Sequence variants of a minibinder against the AP complex sigma subunit

Target, AP complex subunit sigma from Mesangiospermae: MIKAVMVINTLGKPRLSKFYEFQPAEKQQELIRHVYAVLSNRPENVSNFIRSLGSIFGQDTRLVYKHYATLYFVFLFDNSENELAMLDLIQVFVETLDKCFRSVCELDVVFNYSKMHTILDEIILGGQVLETDSVEVMKAIEEITKLESTTSASTLINKSIPSWWAR

Starting binder, 70 residues: SFSREEWIDYIEDLLDLIAQYLEKLSRIIAEDMRSGEVPQAEIEATKRERRAMRAFYNETMAKLRALQRQ

Folding the sequences together gives this model.
Amino acid sequence: MIKAVMVINTLGKPRLSKFYEFQPAEKQQELIRHVYAVLSNRPENVSNFIRSLGSIFGQDTRLVYKHYATLYFVFLFDNSENELAMLDLIQVFVETLDKCFRSVCELDVVFNYSKMHTILDEIILGGQVLETDSVEVMKAIEEITKLESTTSASTLINKSIPSWWAR
Amino acid sequence: SFSREEWIDYIEDLLDLIAQYLEKLSRIIAEDMRSGEVPQAEIEATKRERRAMRAFYNETMAKLRALQRQ
Repeated sequence: MIKAVMVINTLGKPRLSKFYEFQPAEKQQELIRHVYAVLSNRPENVSNFIRSLGSIFGQDTRLVYKHYATLYFVFLFDNSENELAMLDLIQVFVETLDKCFRSVCELDVVFNYSKMHTILDEIILGGQVLETDSVEVMKAIEEITKLESTTSASTLINKSIPSWWAR
Repeated sequence: SFSREEWIDYIEDLLDLIAQYLEKLSRIIAEDMRSGEVPQAEIEATKRERRAMRAFYNETMAKLRALQRQ
């Protein structure tokens, strides 16, 4: 099963996380920090597969990642999942985001939290792979977003204006 | 509610996110103009978005400066 999805920037700030096994918030932050430490210390020219993680993740936890622009896209999974299939699934996720946001950046991820989870739910449900074809994922997302305007500066400004602006 | 330091940290991260988005929009505009295959109305819509986001950046920066002076 897929245990978690994380999107972490190259400075270690989490931009998105979803845990398919329950973890308390403090533990989630600890796991994210450890993942970043592993990725940031990784030499160039090594594979994107990490089969041996520290004991903090428990036995039989594996990691695959993809570095895209300023972001690390990370899947944590157990031995029931195929590593190459997991890397392909990260590619499906990134391709879907690129189609939704055109050259997806950190602001897109942070300010579209609900849509990020909607996209993930079309690919992974309860830690199980649901869809592996980015064209099919995009069709589903387009159906869901038909009644919504596209992301724009006015939409982003409205989402990012905290209540202190209204005072 | 946030402390003053928490607001400063939040706004500094927000400014970073907006700056990256502005760079992305500038790149998109340049690519679309070079390709010649993107309708002019789409290019103008992206330019309008970039101007609105720049105005938001400037307003956000002004609030950061005001907080830092306290």

The binder presented two helices to the target. Helix 1 lay across a surface that combined hydrophobic target residues (Leu107, Phe111) with charged ones (Lys13, Arg15, Arg102, Glu106, Asp108). Helix 2 met the target's C-terminal segment, from Ala153 to Trp165, which helix 1 also reached at Trp164.

All structures and binding effects described here were computed, and none was measured. Each candidate was made from, and compared with, the best design up to that point, termed the template. Replacements always refer to the binder.

1. Trp7Lys + Arg27Ser. In helix 1, Trp7 had rested against target Trp164, and Arg27 had grazed target Ser103. The pair was predicted to make the binder hold more tightly, and this candidate became the template. Lys7 still touched Trp164, while Ser27 made no stable contact. Binder Phe2 now reached Trp164, and binder Tyr10 reached target Pro162 and Trp165. Removing the bulky indole may have let these neighbours settle against the target.

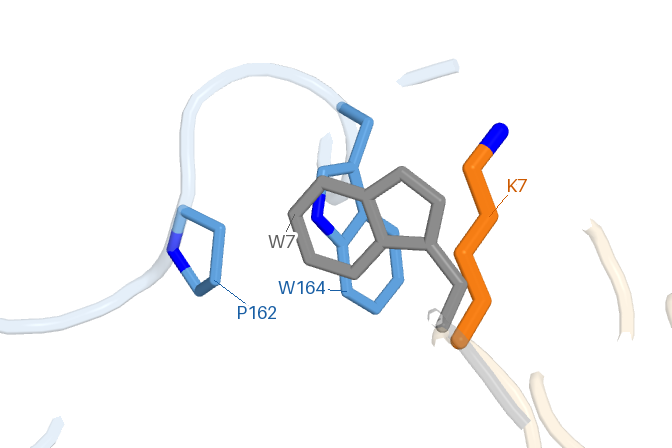
Trp7Lys beside target Pro162 and Trp164, with the old side chain in gray, the new one in orange and target residues in blue. The close-ups each come from a single predicted structure, whose polar contacts are dashed; only those that persist from model to model count as bonds in the text.

2. Phe2Ile + Lys7Leu. Phe2, in the N-terminal loop, and Lys7 had both contacted target Trp164. Compared with the template, predicted binding was judged far worse. Neither new residue held a contact, and binder Tyr10, Ile11 and Leu14 lost target Pro162, Trp164 and Trp165, respectively, although binder Leu17 gained target Arg15. Hydrophobic character alone was apparently insufficient to hold this end.

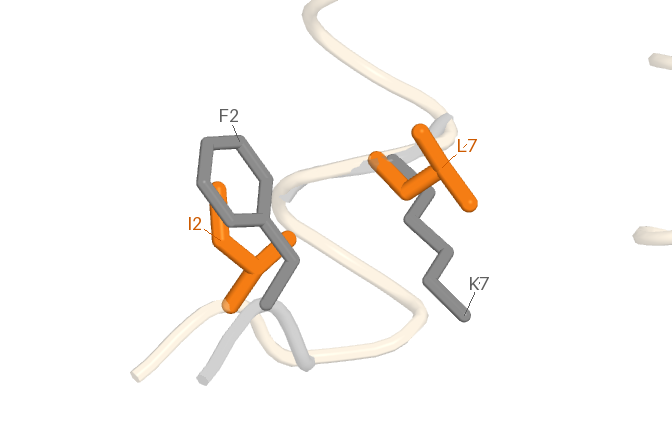
Phe2Ile + Lys7Leu, with the old binder superposed on the new pose.

3. Ile11Asn + Asp13Trp + Met53Tyr. Ile11 had touched target Trp164 and Trp165, Asp13 had formed salt bridges with target Lys13 and Arg15, and Met53 in helix 2 had lain against target Ser154 and Ile157. Computed affinity trailed that of the template by a wide margin. The complex could not be modelled reliably. Lost hydrophobic contact, lost charge pairing or crowding by the new rings could each have contributed.

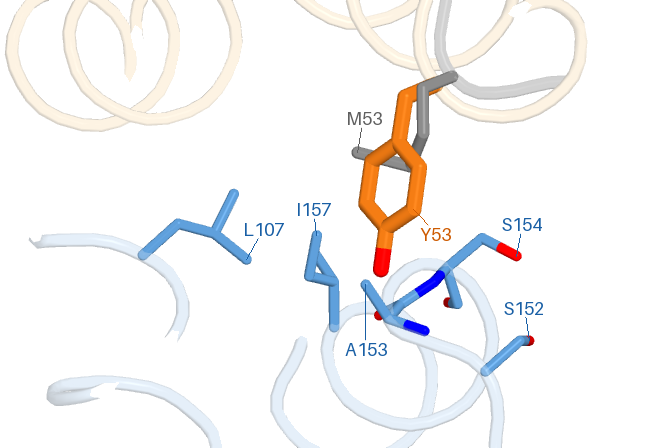
Met53Tyr superposed on the template pose, with target Leu107, Ser152, Ala153, Ser154 and Ile157.

4. Glu49Asp + Met53Arg. Glu49 had only brushed target Ala153, whereas Met53 had packed against target Ser154 and Ile157. This candidate was predicted to bind much less tightly than the template. No dependable placement emerged. A charged arginine would plausibly fit poorly beside Ile157, but its effect was not separated from that of shortening residue 49.

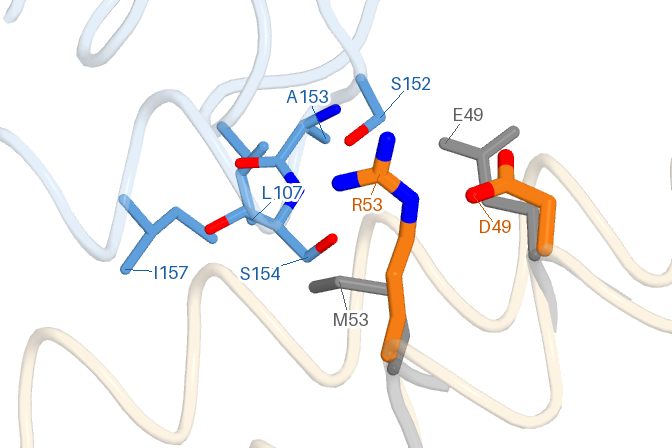
Glu49Asp + Met53Arg superposed on the template pose, with target Leu107, Ala153, Ser154 and Ile157.

5. Glu31Thr + Met53Ser + Lys63Ile. Glu31 had paired with target Arg102, Met53 had covered target Ser154 and Ile157, and Lys63 had lain against target Trp165 while hydrogen-bonding to its backbone. With these replacements, binding was expected to be greatly reduced. The binder's position was uncertain. Threonine lacks the charge, serine the nonpolar reach and isoleucine the side-chain donor that the earlier contacts had probably required.

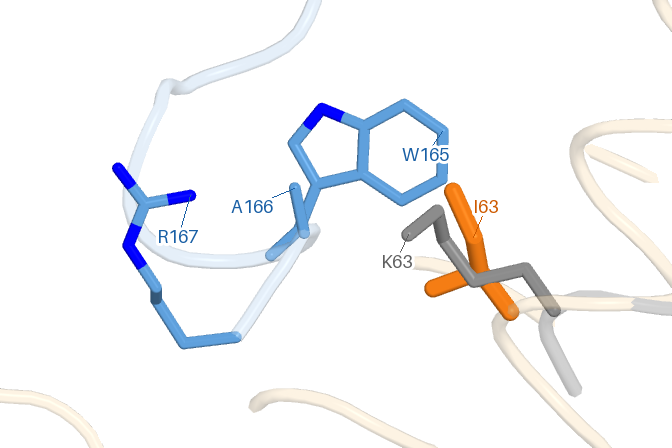
Lys63Ile with target Trp165, Ala166 and Arg167.

6. Phe2Pro + Phe56Ile. Phe2 had touched target Trp164, and Phe56 in helix 2 had contacted target Ile157, Ile161 and Trp165. Put simply, the pair tightened predicted binding, and both replacements were carried forward. Pro2 kept the Trp164 contact, and Ile56 met target Ser154. New hydrogen bonds ran from binder Lys24 to the target backbone at Ser103, and from binder Glu49 to that at Ala153 and Ser154. The smaller side chains may have allowed closer seating.

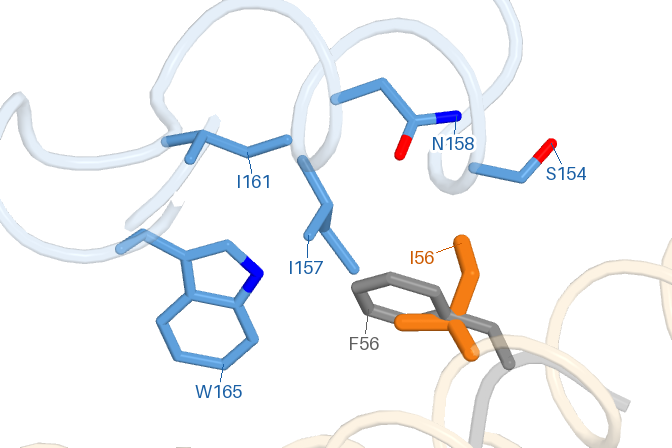
Phe56Ile with target Ser154, Ile157, Asn158, Ile161 and Trp165.

7. Tyr10Ala + Lys63Phe. Tyr10 had spanned target Pro162, Trp164 and Trp165, and Lys63 had bonded to the Trp165 backbone. Against the template, modelled binding was judged much worse. No trustworthy complex was obtained. Alanine probably could not replace the broad tyrosine ring, and a phenylalanine side chain cannot donate the lysine's hydrogen bond.

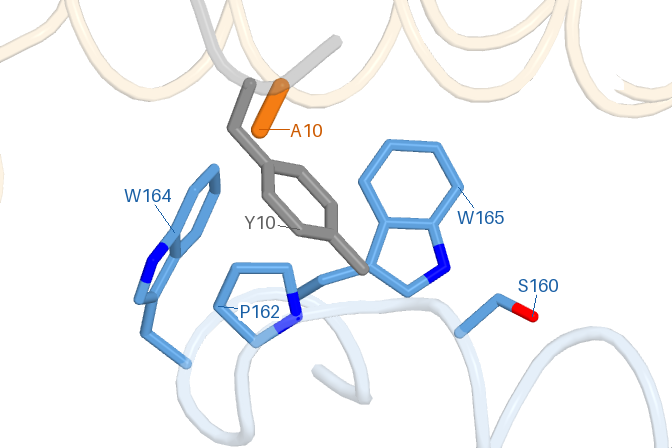
Tyr10Ala with target Ser160, Pro162, Trp164 and Trp165.

8. Lys24His + Ala52His + Met53Val. Lys24 had bonded to the backbone of target Phe101, Arg102 and Ser103 and paired with target Asp108. Ala52 had skimmed target Ser154, and Met53 had touched target Ala153, Ser154 and Ile157. Predicted affinity fell far below that of the template, and the binding geometry was unresolved. Histidine, shorter and mostly neutral, seemed unlikely to reproduce the lysine's network, although the helix 2 replacements may also have mattered.

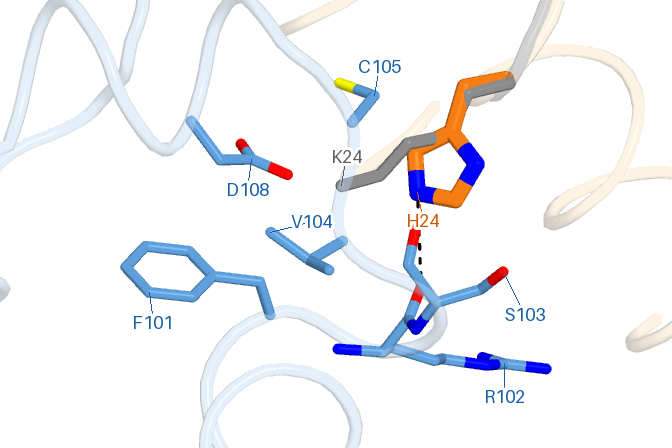
Lys24His with target Phe101 through Cys105 and Asp108.

9. Ile28Gln + Glu31Gln. Both helix 1 residues had engaged target Arg102, Ile28 by packing and Glu31 through a salt bridge. The candidate was computed to bind less tightly than the template. Gln28 retained the packing, Gln31 formed a hydrogen bond to Arg102, and binder Met53 lost target Ala153. Exchanging a charge pair for a neutral bond was a likely cost.

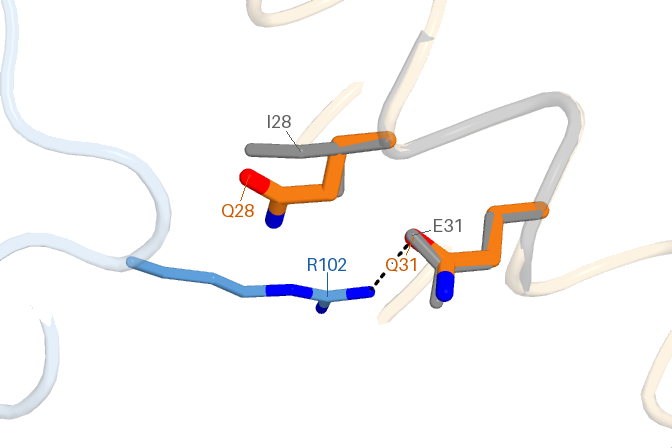
Ile28Gln + Glu31Gln with target Arg102.

10. Lys7Val + Glu49Leu. Lys7 had leaned on target Trp164, and Glu49 had hydrogen-bonded to target Ala153 and Ser154. With the pair applied, predicted binding was sharply reduced, and the binder could not be placed with confidence. Leucine cannot accept the glutamate's hydrogen bonds, and β-branched valine may also have destabilized helix 1.

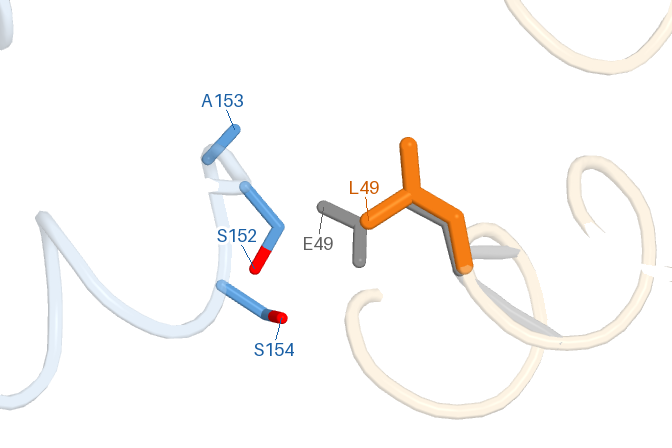
Glu49Leu superposed on the template pose, with target Ser152, Ala153 and Ser154.

11. Lys7Leu + Asp13Glu + Ala52Glu. Lys7 had contacted target Trp164, Asp13 had paired with target Lys13 and Arg15, and Ala52 had made marginal contact with target Ser154. Together, the replacements made the modelled binder hold far less tightly. No reliable contacts were available to explain this, or to distinguish among the three.

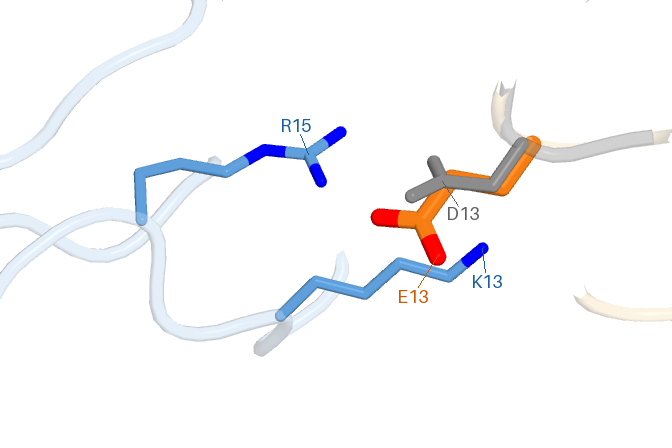
Asp13Glu superposed on the template pose, with target Lys13 and Arg15.

12. Glu49Phe + Lys63Tyr. Both helix 2 residues had bonded to the target backbone, Glu49 at Ala153 and Ser154, and Lys63 at Trp165. Set against the template, computed binding was judged far worse. The model gave no well-defined arrangement. Aromatic bulk was presumably a poor substitute for one or both polar anchors.

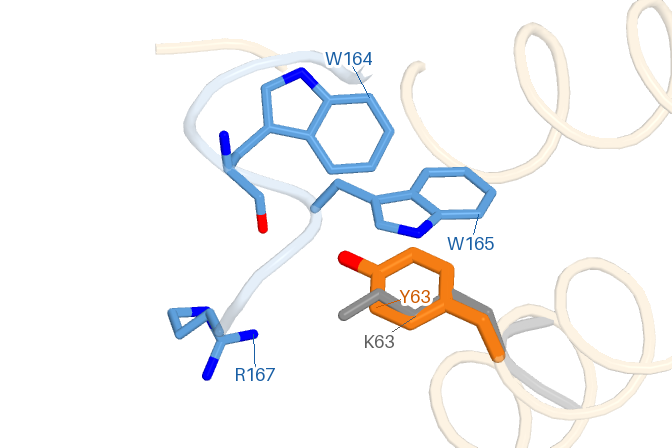
Lys63Tyr superposed on the template pose, with target Trp164, Trp165 and Arg167.

13. Lys7Met + Ile11Leu + Met33Glu. Lys7 had touched target Trp164, Ile11 had touched target Trp164 and Trp165, and Met33 had made no persistent contact. Predicted affinity exceeded that of the template, which this candidate replaced. Met7 and Leu11 kept the same partners, Glu33 stayed off the interface, and binder Ile56 gained target Ile157. A better fit against the tryptophans or a more stable helix was possible, but no replacement could be credited individually.

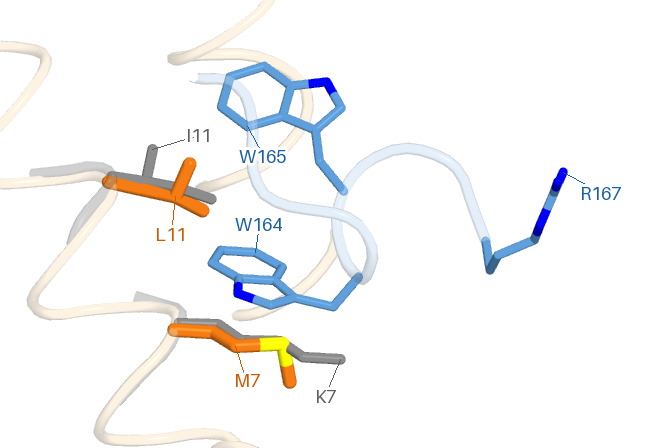
Lys7Met + Ile11Leu with target Trp164, Trp165 and Arg167.

14. Leu11Ile + Asp13Glu. Leu11 had contacted both target tryptophans, while Asp13 had lain against target Lys13 and paired with target Arg15. This candidate was expected to bind less tightly than the template. Ile11 kept both contacts and Glu13 formed salt bridges with both basic residues. However, binder Ile56 lost target Ile157, and binder Lys63 approached the like-charged target Arg167. These distant changes may have outweighed the added salt bridge.

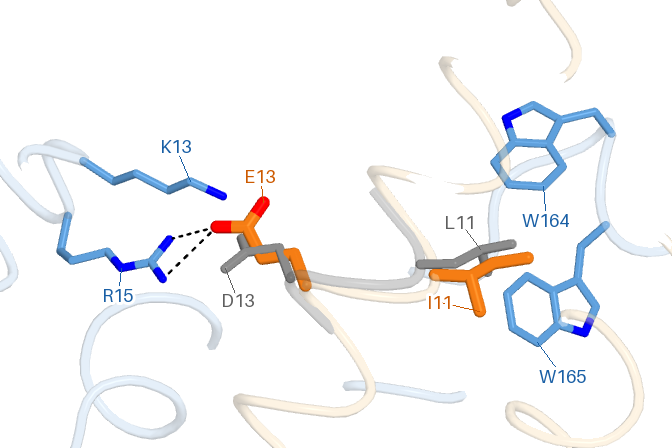
Leu11Ile + Asp13Glu with target Lys13, Arg15, Trp164 and Trp165.

15. Pro2Glu + Glu49Val + Thr60Phe. Pro2 had touched target Trp164, Glu49 had bonded to target Ala153 and Ser154, and Thr60 in helix 2 had touched target Trp165. With all three applied, modelled binding was greatly reduced. The binder shifted, none of the new residues held a contact, and binder Tyr10, Leu11 and Leu14 each lost a tryptophan partner. The hold on the target's C-terminal segment appeared to have loosened broadly.

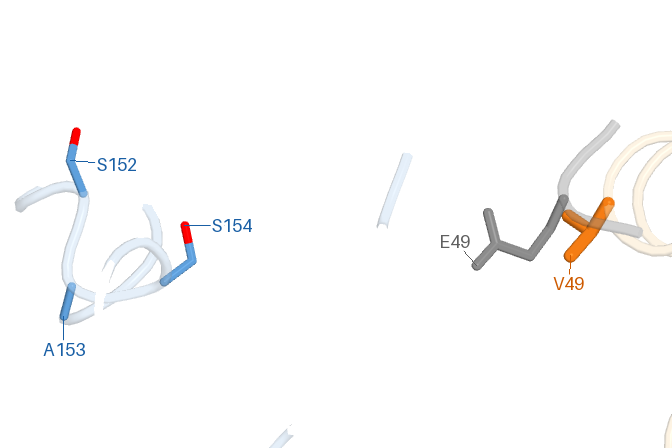
Glu49Val with target Ser152, Ala153 and Ser154.

16. Asp13Ser + Asp32Leu. These helix 1 aspartates had formed salt bridges with target Arg15 and Arg102, respectively. In short, the pair made predicted binding much weaker. Ser13 and Leu32 scarcely reached those partners. Binder Glu31 also lost its bridge to Arg102, and binder Gln20 its packing against target Glu106. A new bridge from binder Glu42 to Arg102 apparently could not offset the missing charge pairs.

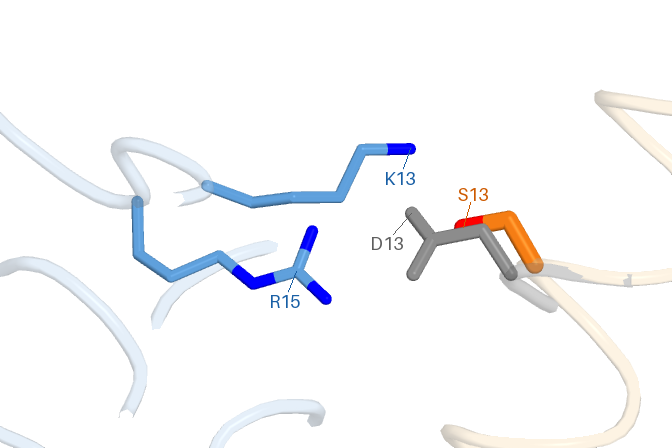
Asp13Ser with target Lys13 and Arg15.

17. Met7Gln + Leu11Ala. Met7 had rested on target Trp164, and Leu11 on target Trp164 and Trp165. Predicted binding was judged roughly equivalent to that of the template, which was retained. Gln7 still met Trp164, Ala11 touched only Trp165, and binder Leu14 lost Trp165. Large hydrophobic side chains therefore seemed dispensable at positions 7 and 11.

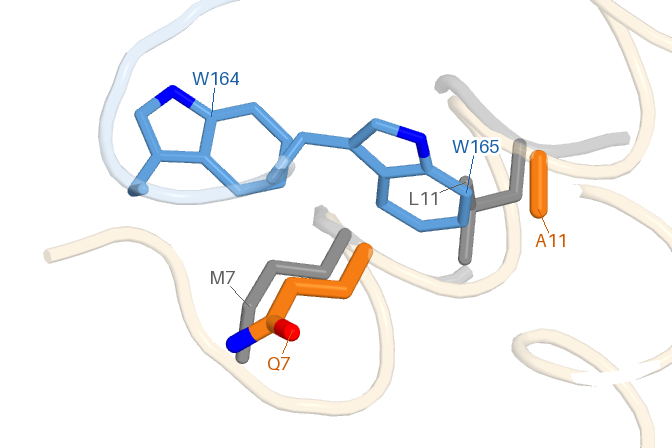
Met7Gln + Leu11Ala with target Trp164 and Trp165.

18. Glu31Pro + Glu49His. Glu31 had paired with target Arg102, and Glu49 had hydrogen-bonded to target Ala153 and Ser154. Computed affinity trailed that of the template. Pro31 made no lasting contact, His49 merely packed against Ala153, and binder Ile56 lost target Ile157. The lost polar contacts were a likely cause, perhaps compounded by proline straining helix 1.

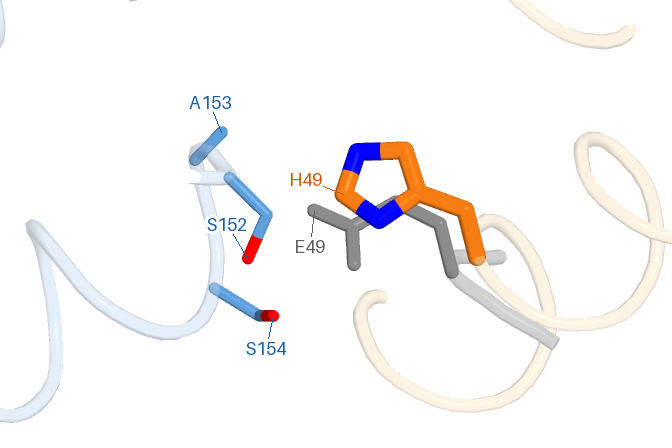
Glu49His with target Ser152, Ala153 and Ser154.

19. Leu17Pro + Tyr21Leu + Ala52Leu. Leu17 had nestled among target Arg15, Glu106, Leu107 and Val110. Tyr21 had contacted target Cys105, Leu107 and Ala153, and Ala52 had grazed target Ser154. The candidate was predicted to bind far less tightly than the template, and no credible complex resulted. Proline probably disrupted the middle of helix 1, although the other replacements could have contributed.

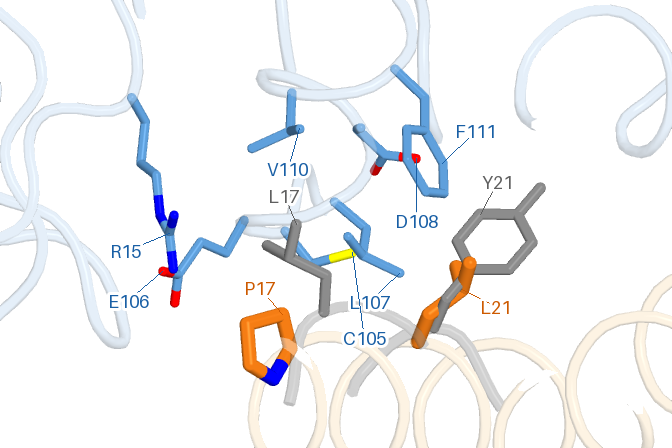
Leu17Pro + Tyr21Leu with target Arg15, Cys105 through Asp108, Val110 and Phe111.

The best design overall was candidate 13: SPSREEMIDYLEDLLDLIAQYLEKLSSIIAEDERSGEVPQAEIEATKRERRAMRAIYNETMAKLRALQRQ

Relative to the start, it carried Phe2Pro + Trp7Met + Ile11Leu + Arg27Ser + Met33Glu + Phe56Ile. Its predicted binding was far better than that of the starting design, and its interface was modelled with confidence.

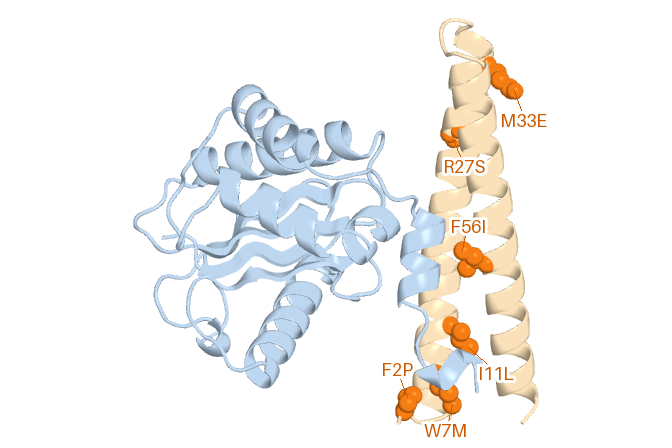
The final complex, with the target in pale blue, the binder in pale orange and side chains differing from the start as orange spheres.

Because every candidate combined replacements, preferences at single positions remained inferences. At the centre of binder helix 1, the predictions favored keeping Leu14, Leu17 and Tyr21 over the hydrophobic patch of target Leu107, Val110 and Phe111. Around this core they favored complementary charges on the binder: Asp13 near target Lys13 and Arg15, Glu31 and Asp32 near target Arg102, and Lys24 between target Asp108 and the adjacent loop backbone.

Against the target's C-terminal segment, the predictions favored an aromatic Tyr10 beside the two tryptophans, a flexible nonpolar Met53 and a moderately sized Ile56 beside target Ile157, and Glu49 and Lys63 as hydrogen-bond partners for the target backbone. Binder positions 7 and 11 were more permissive, accepting methionine with leucine or glutamine with alanine. The predictions disfavored combinations that neutralized the interface acids, replaced Met53, stripped the ring from position 10, put proline within helix 1, or exchanged the backbone-bonding side chains for hydrophobic or aromatic ones.